# Tuning a minibinder against a Deferribacter thioesterase

The target is a thioesterase from Deferribacter.

Target sequence: MKVTVEVEVRYGDLDTYGHVNNVMFFRYFEVARTKAFKKDFLELMKDGVFILVVKAECEYKKPINFIDKVYVTMEVIDIGNTSFTISYTLHDNNGTIFAIGKTVMVTYDNKTNKPIKIPEKFLKIIKG

Starting binder sequence: MSAEELEEELRRLVERFREEIPEAAGDEIEYDLDVDLEREGDHVRVRQRLEVGGLELGAARDVEDEEDADDAVAMMRSIARSFIELARLLR

Predicted starting complex, target first:
Amino acid sequence: MKVTVEVEVRYGDLDTYGHVNNVMFFRYFEVARTKAFKKDFLELMKDGVFILVVKAECEYKKPINFIDKVYVTMEVIDIGNTSFTISYTLHDNNGTIFAIGKTVMVTYDNKTNKPIKIPEKFLKIIKG
Amino acid sequence: MSAEELEEELRRLVERFREEIPEAAGDEIEYDLDVDLEREGDHVRVRQRLEVGGLELGAARDVEDEEDADDAVAMMRSIARSFIELARLLR
Repeated sequence: MKVTVEVEVRYGDLDTYGHVNNVMFFRYFEVARTKAFKKDFLELMKDGVFILVVKAECEYKKPINFIDKVYVTMEVIDIGNTSFTISYTLHDNNGTIFAIGKTVMVTYDNKTNKPIKIPEKFLKIIKG
Repeated sequence: MSAEELEEELRRLVERFREEIPEAAGDEIEYDLDVDLEREGDHVRVRQRLEVGGLELGAARDVEDEEDADDAVAMMRSIARSFIELARLLR
């Protein structure tokens, strides 16, 4: 599964030098996965399942300026029993790569707060 | 500046950065911070790993000159301060 979404750079995202604050790159990853999975996340929540980020990493290549067009391309690159890994690329869709990242996600039972096997319905979605 | 001199400068900056974190975290927030520097030809690759609040964070970049070295420390400081503060707010 691979998805590209545009993210909006806001004035509040900038540091004093006019570049997007390094922490905001992780927020842009979140925006992308929310846009891609919102409906699926809501359905999982109705079944008492939630998804948590347990690991996040970012390799910074180039600063992002306020005027840049920013896209996030995300892809599920690894699927375990209770976890899956998403890869992200922040880019301008014109040859510039700002950063690459990864998050490790775990599916949890809302009642027990323990990891559970990825539900089959969702597993088919992230494999597709 | 040679990659060797650049690595030495980075080690000094990282040491100073590490000394800042206990003050920011106080007694209340447990964290684990690791910084790795690797000389690769004429540049230095910096990797930060931070564990705090049940989350593992990684950040990396290449450093080719003194300005990059300052930016790398700013990156590490920003990430550490932001996520330690988040852990404090969630207590």

Every structure here is a prediction, and every statement about binding is inferred from those predictions, not measured.

## 1. A60K

A60K leaves computed binding about the same. Binder position 60, on strand 3, forms backbone hydrogen bonds with target C58 and Y60, pairing the proteins strand to strand. Lysine keeps these bonds and adds packing against target E59, with no evident benefit. The starting design remains the parent sequence.

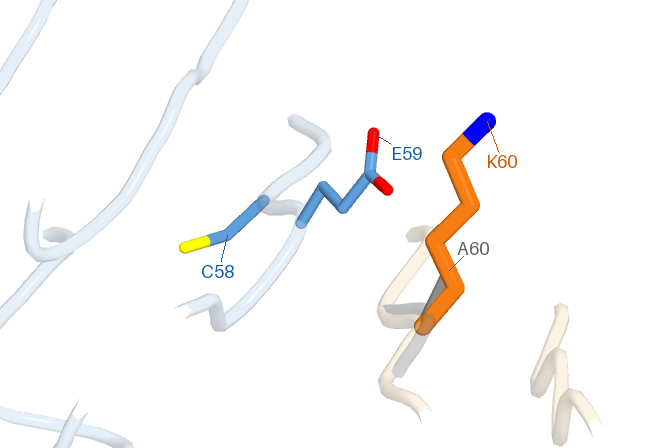
A60K beside target C58 and E59, with the old side chain gray, the new one orange and target residues blue. Each close-up shows one of several predicted models, with close polar atoms joined by dashes; only those that persist from model to model count as bonds in the text.

## 2. R45Y + G54D + I79Y

R45Y + G54D + I79Y ranks far lower. On binder strand 2, Y45 replaces a salt bridge to target E59 with a hydrogen bond. Loop position 54 still only grazes target V54, and position 79 on helix 2 still meets target F26.

The pose shifts, however. Binder L55 loses target V53 and K55, and binder S78 loses its hydrogen bond to target N21. Despite some new packing, binder E67 now sits near the like-charged target D15. The larger Y79 may force this movement, but its effect is not isolated.

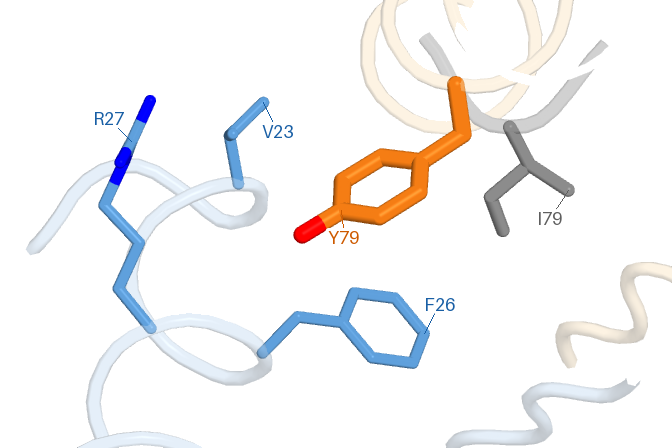
I79Y with target V23, F26 and R27, the old binder laid onto the new pose.

## 3. L55F

L55F is predicted to impair binding. The leucine, on binder strand 3, lies against target V53, V54 and K55. Phenylalanine keeps these contacts and reaches target A56, while binder I79 gains target Y60, but the bond from binder S78 to target N21 disappears. The bulkier ring may disturb how the binder sits.

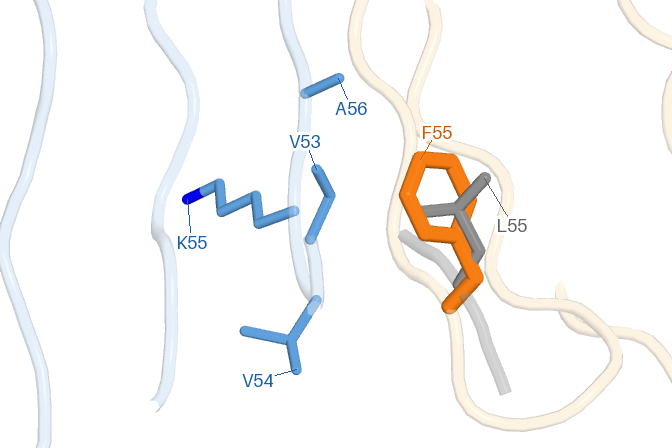
L55F with target V53, V54, K55 and A56.

## 4. R45Y + A59V

R45Y + A59V ranks level with the parent sequence. Binder Y45 hydrogen-bonds to and leans on target E59 in place of the salt bridge. On strand 3, V59 packs against target F26 and Y60, where alanine only brushed target C58 and Y60. A gain may offset a loss, or both mutations may be neutral. Neither is kept.

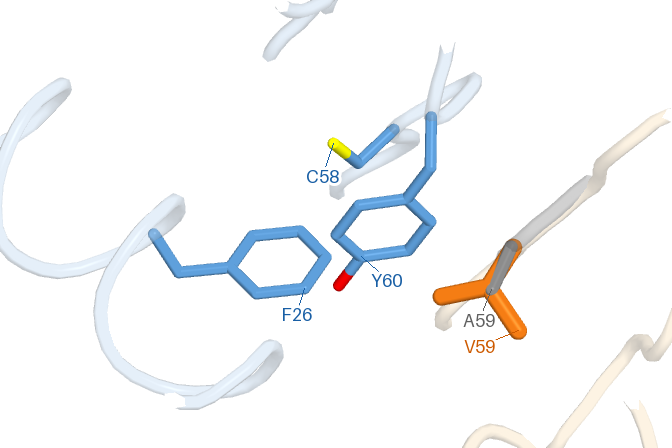
A59V with target F26, C58 and Y60.

## 5. M75L

With M75L, computed binding goes down. Both side chains reach from binder helix 2 to target N22 and Y60, but the mutant loses the nearby bond between binder S78 and target N21. Flexible, unbranched methionine probably fits here more easily than branched leucine.

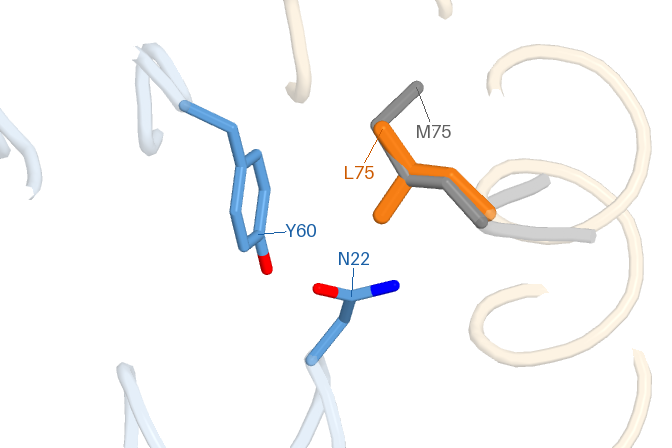
M75L with target N22 and Y60.

## 6. L55Y + E56G

L55Y + E56G is predicted to destabilize the complex severely, and no reliable binding mode emerges. Binder E56 normally pairs through its backbone with target V54 and A56, while its side chain packs against target K55 and forms a salt bridge with it. Glycine removes that side chain and tends to loosen strands, and tyrosine adds bulk next door. Either could be responsible.

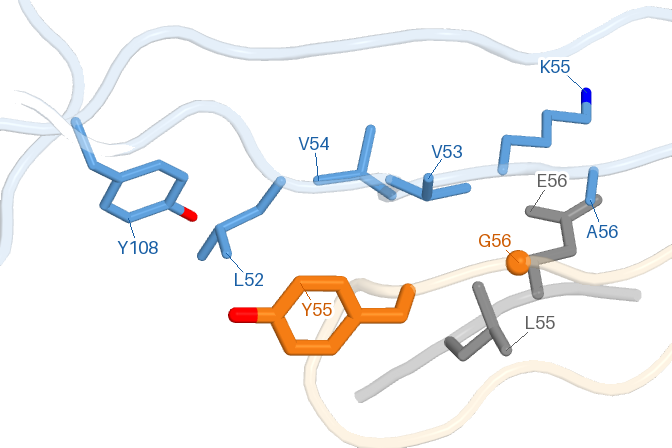
L55Y + E56G with target L52, V53, V54, K55, A56 and Y108.

## 7. L55M + L57M + M75L

L55M + L57M + M75L ranks much lower, and the binder cannot be placed with confidence. The mutations alter the packing against target V53 to K55, F26, and N22 and Y60, respectively. All retain hydrophobic character, so shape apparently matters too. M75L is already unfavorable alone, leaving the share of the strand methionines unknown.

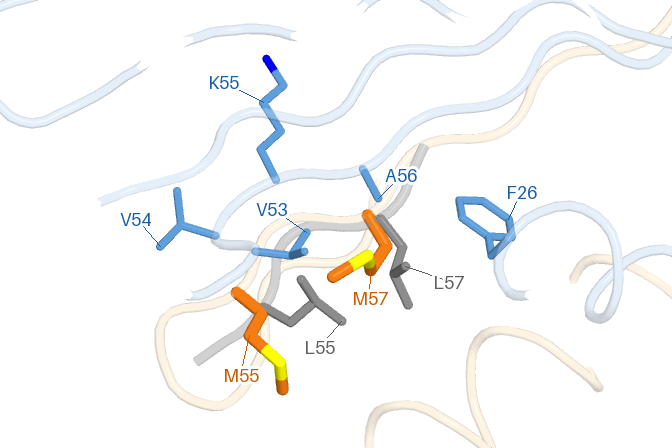
L55M + L57M with target F26, V53, V54, K55 and A56.

## 8. G58I

G58I is predicted to improve binding. Binder G58, in the middle of strand 3, offers only backbone hydrogen bonds to target A56 and C58. Isoleucine preserves them and adds packing against target E57. Beta-branched residues also favor strand geometry, so I58 may steady the pairing edge. This mutant becomes the parent sequence.

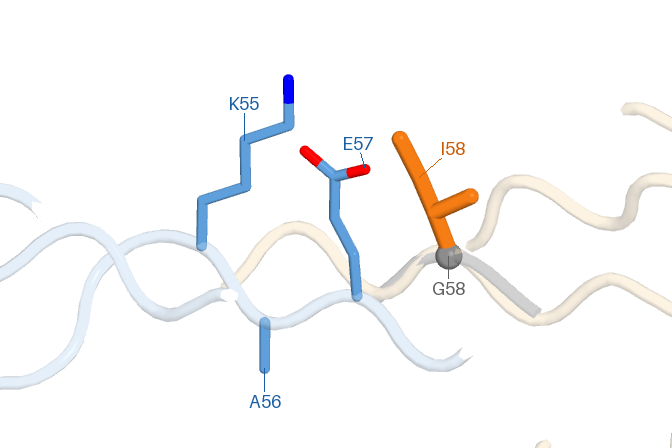
G58I with target K55, A56 and E57.

## 9. E56R + F83H

E56R + F83H is computed to be highly unfavorable, with no dependable pose. Arginine puts a positive charge where binder E56 formed a salt bridge with target K55. On helix 2, polar histidine replaces a phenylalanine resting on target V23 and F26. Charge repulsion and poorer hydrophobic packing are both plausible causes.

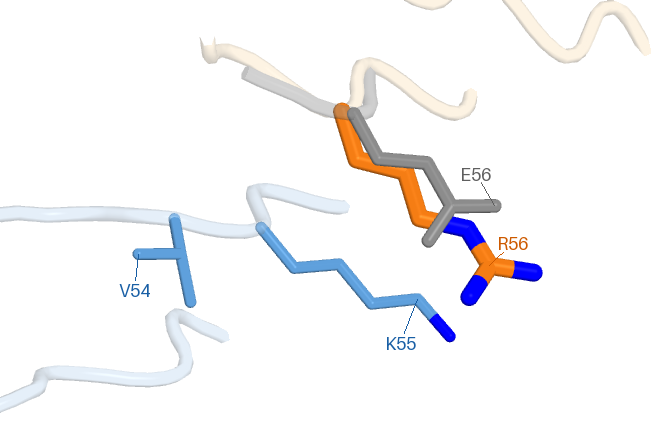
E56R with target V54 and K55, the mutant laid onto the earlier design's pose.

## 10. R61I

R61I sends computed binding sharply down. Arginine and isoleucine both pack against target Y60 from binder strand 3, and the only listed bond to disappear is that from binder S78 to target N21. The contacts do not explain so large a drop.

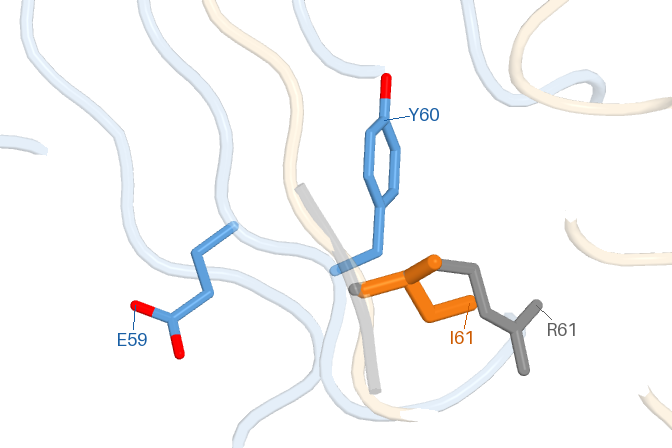
R61I with target E59 and Y60.

## 11. R16L

R16L makes no appreciable difference to predicted binding. Neither residue at this position on binder helix 1 holds a lasting contact with the target, which fits the result. The parent sequence is unchanged.

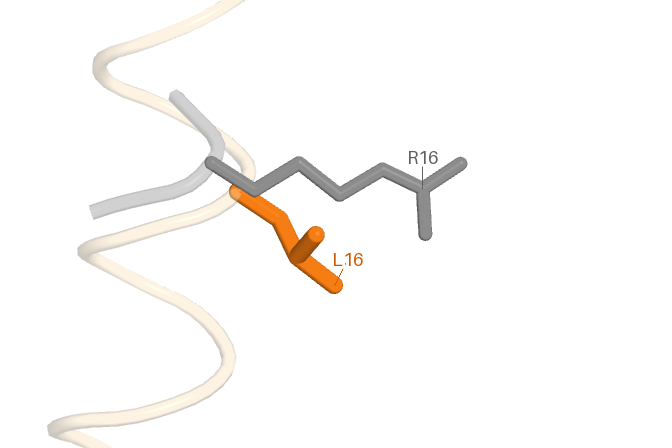
R16L, with no target residue close enough to draw.

## 12. G54S + I58L

G54S + I58L ranks far lower and yields no trustworthy pose. Leucine lacks the beta branch of binder I58, which packs against target E57 within the strand pairing. Binder G54 hardly meets target V54, but its loop may need glycine's backbone freedom. Both mutants that replace it fare badly, although each carries other mutations.

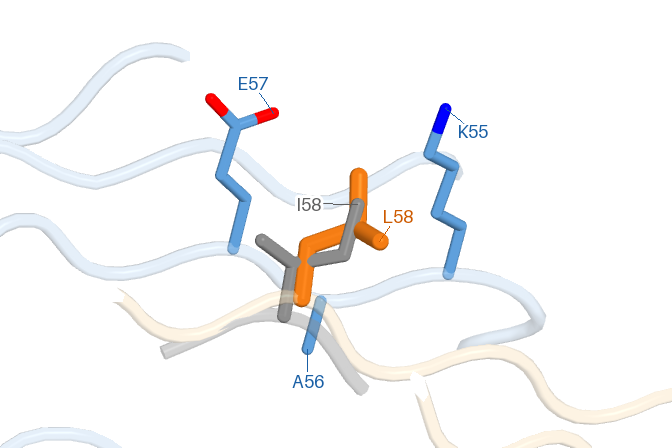
I58L with target K55, A56 and E57.

## 13. D62N + A74R

D62N + A74R is predicted to stabilize the complex. On binder strand 3, asparagine removes a negative charge near target E59 and makes no persistent contact itself. On helix 2, arginine reaches target Y17, which alanine could not, and binder I79 regains target F26. Reduced repulsion and added packing may both contribute. Both mutations enter the parent sequence.

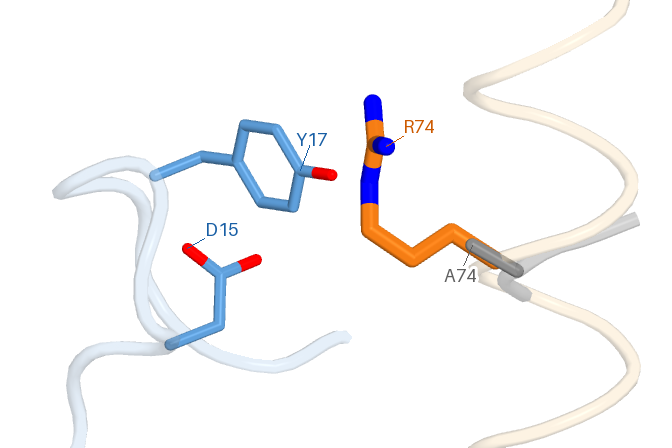
A74R with target D15 and Y17.

## 14. A59P + A60F + S78D

With A59P + A60F + S78D, computed binding goes up. Binder P59 packs against target Y60, which alanine barely reached. Binder F60 keeps the backbone bonds and lays its ring against target C58 and E59. Proline can plausibly fit here because its neighbors supply the strand's hydrogen bonds to the target.

On helix 2, D78 bonds to target N22 where serine bonded to N21, and binder I79 trades target Y60 for V23. The mutations cannot be credited separately, and all are carried forward.

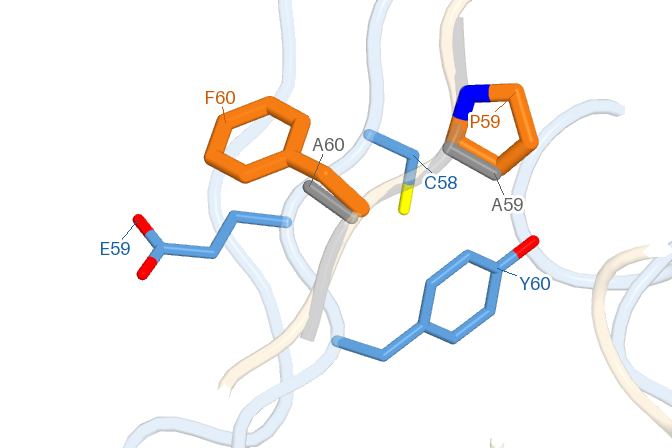
A59P + A60F with target C58, E59 and Y60.

## 15. V73A

V73A ranks lower, although this position on binder helix 2 has no stable target contact in either form. Its neighbors change: binder R74 loses target Y17, binder D78 loses its bond to target N22, and binder I79 moves from target V23 toward N22 and Y60. Valine may help hold the helix in position.

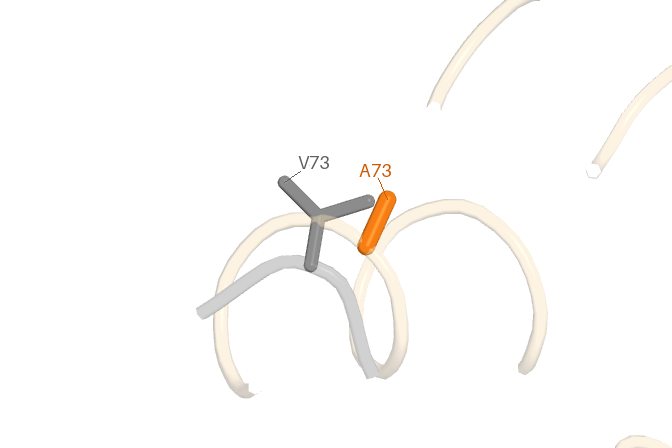
V73A, with no target residue near enough to show.

## 16. I58F + I79M

I58F + I79M is predicted to impair binding greatly. Binder F58 retains isoleucine's backbone bonds and its packing against target K55 and E57. Binder M79, however, leaves target V23 and F26 for N22 and Y60. The links from binder R45, R74 and D78 to target E59, Y17 and N22 also vanish. This suggests a displaced helix, though either mutation could cause it.

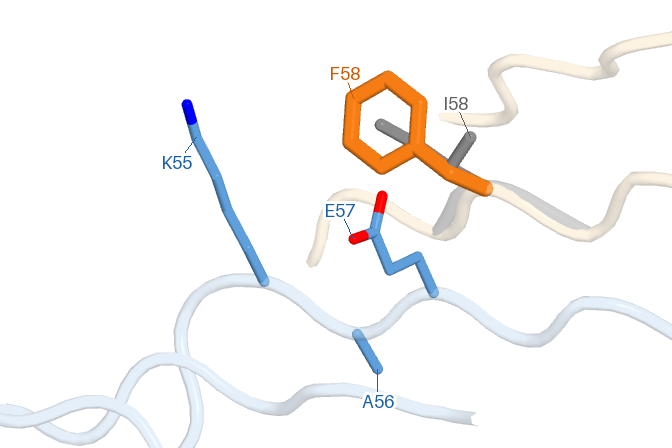
I58F with target K55, A56 and E57.

## 17. R45H

R45H is computed to be strongly unfavorable, leaving the binder without a credible pose. Histidine is shorter than arginine and mostly uncharged, so it is unlikely to sustain the salt bridge to target E59. Yet tyrosine was tolerated alongside A59V in an earlier parent sequence, so reach may matter as well as charge.

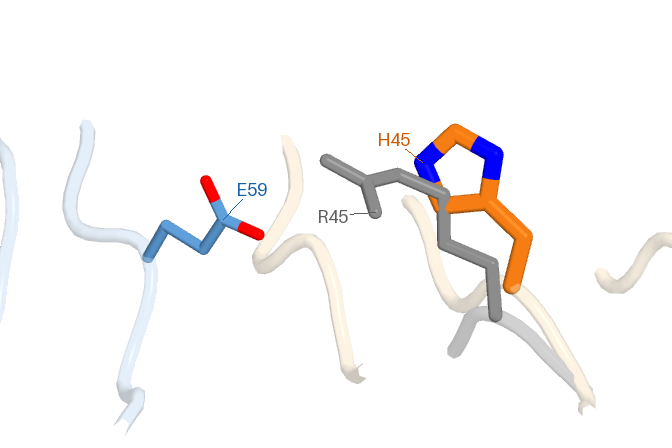
R45H with target E59, the mutant laid onto the earlier design's pose.

## 18. S2T + F60K

S2T + F60K ranks much lower, with no convincing placement of the binder. Binder position 2 has no regular target contact in the parent sequence, so suspicion falls on losing the F60 ring against target C58 and E59. Lysine was neutral here in the starting design, however. Its effect may depend on later mutations such as P59, and S2T cannot be excluded.

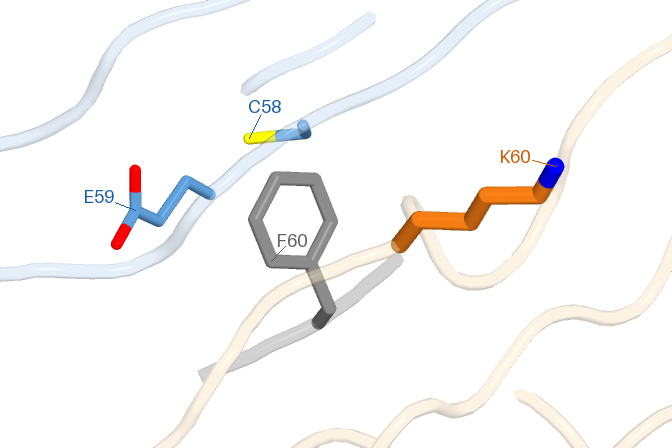
F60K with target C58 and E59, the mutant laid onto the earlier design's pose.

## 19. F60M

F60M leaves computed binding essentially unchanged. Binder M60 keeps the backbone bonds and packs against target E59, although side-chain packing with target C58 is lost, as is the contact between binder P59 and target Y60. An aromatic ring therefore seems dispensable here. The parent sequence retains F60.

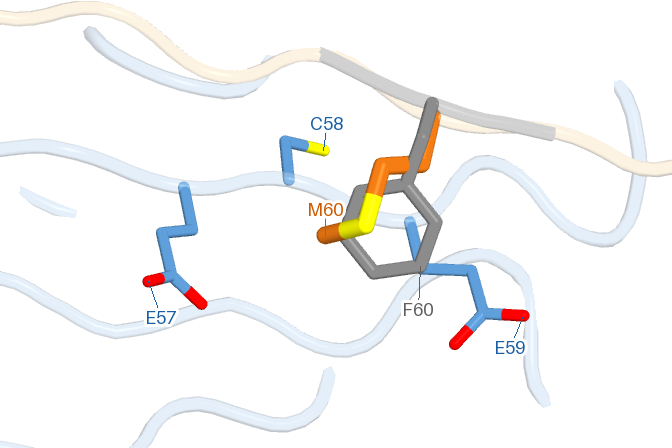
F60M with target E57, C58 and E59.

## What the predictions favor

The best design is mutant 14, which carries G58I + A59P + A60F + D62N + A74R + S78D. It ranks far higher than the starting design, and its interface is predicted with confidence.

Final binder sequence: MSAEELEEELRRLVERFREEIPEAAGDEIEYDLDVDLEREGDHVRVRQRLEVGGLELIPFRNVEDEEDADDAVRMMRDIARSFIELARLLR

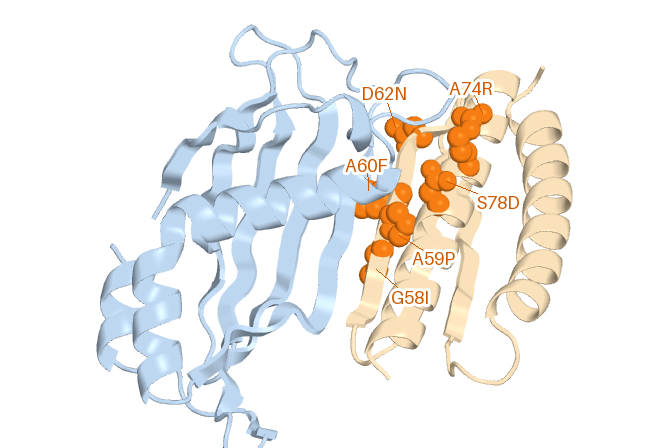
The final complex, with the target pale blue, the binder pale orange and side chains that differ from the start as orange spheres.

The predictions favor a binder strand whose positions 56, 58 and 60 pair with the target backbone from V54 to Y60. Isoleucine at binder 58 is the one mutation shown to improve predicted binding alone. The strand also does best with leucines at 55 and 57, glutamate at 56 beside target K55, proline at 59, phenylalanine or methionine at 60, and arginine at 61. Near target E59, the favored binder residues are arginine at 45 and a neutral side chain at 62.

Binder helix 2 supplies the other face: R74 on target Y17, M75 on target N22 and Y60, D78 bonded to target N22, and I79 on target V23 and F26, probably supported by binder V73. Several of these preferences rest on combined mutations and remain tentative.

In the binder, the predictions argue against aromatic bulk at 55, leucine at 75, histidine at 45, isoleucine at 61 and alanine at 73. More tentatively, they discourage replacing G54, E56 or I79 and placing like charges across the interface.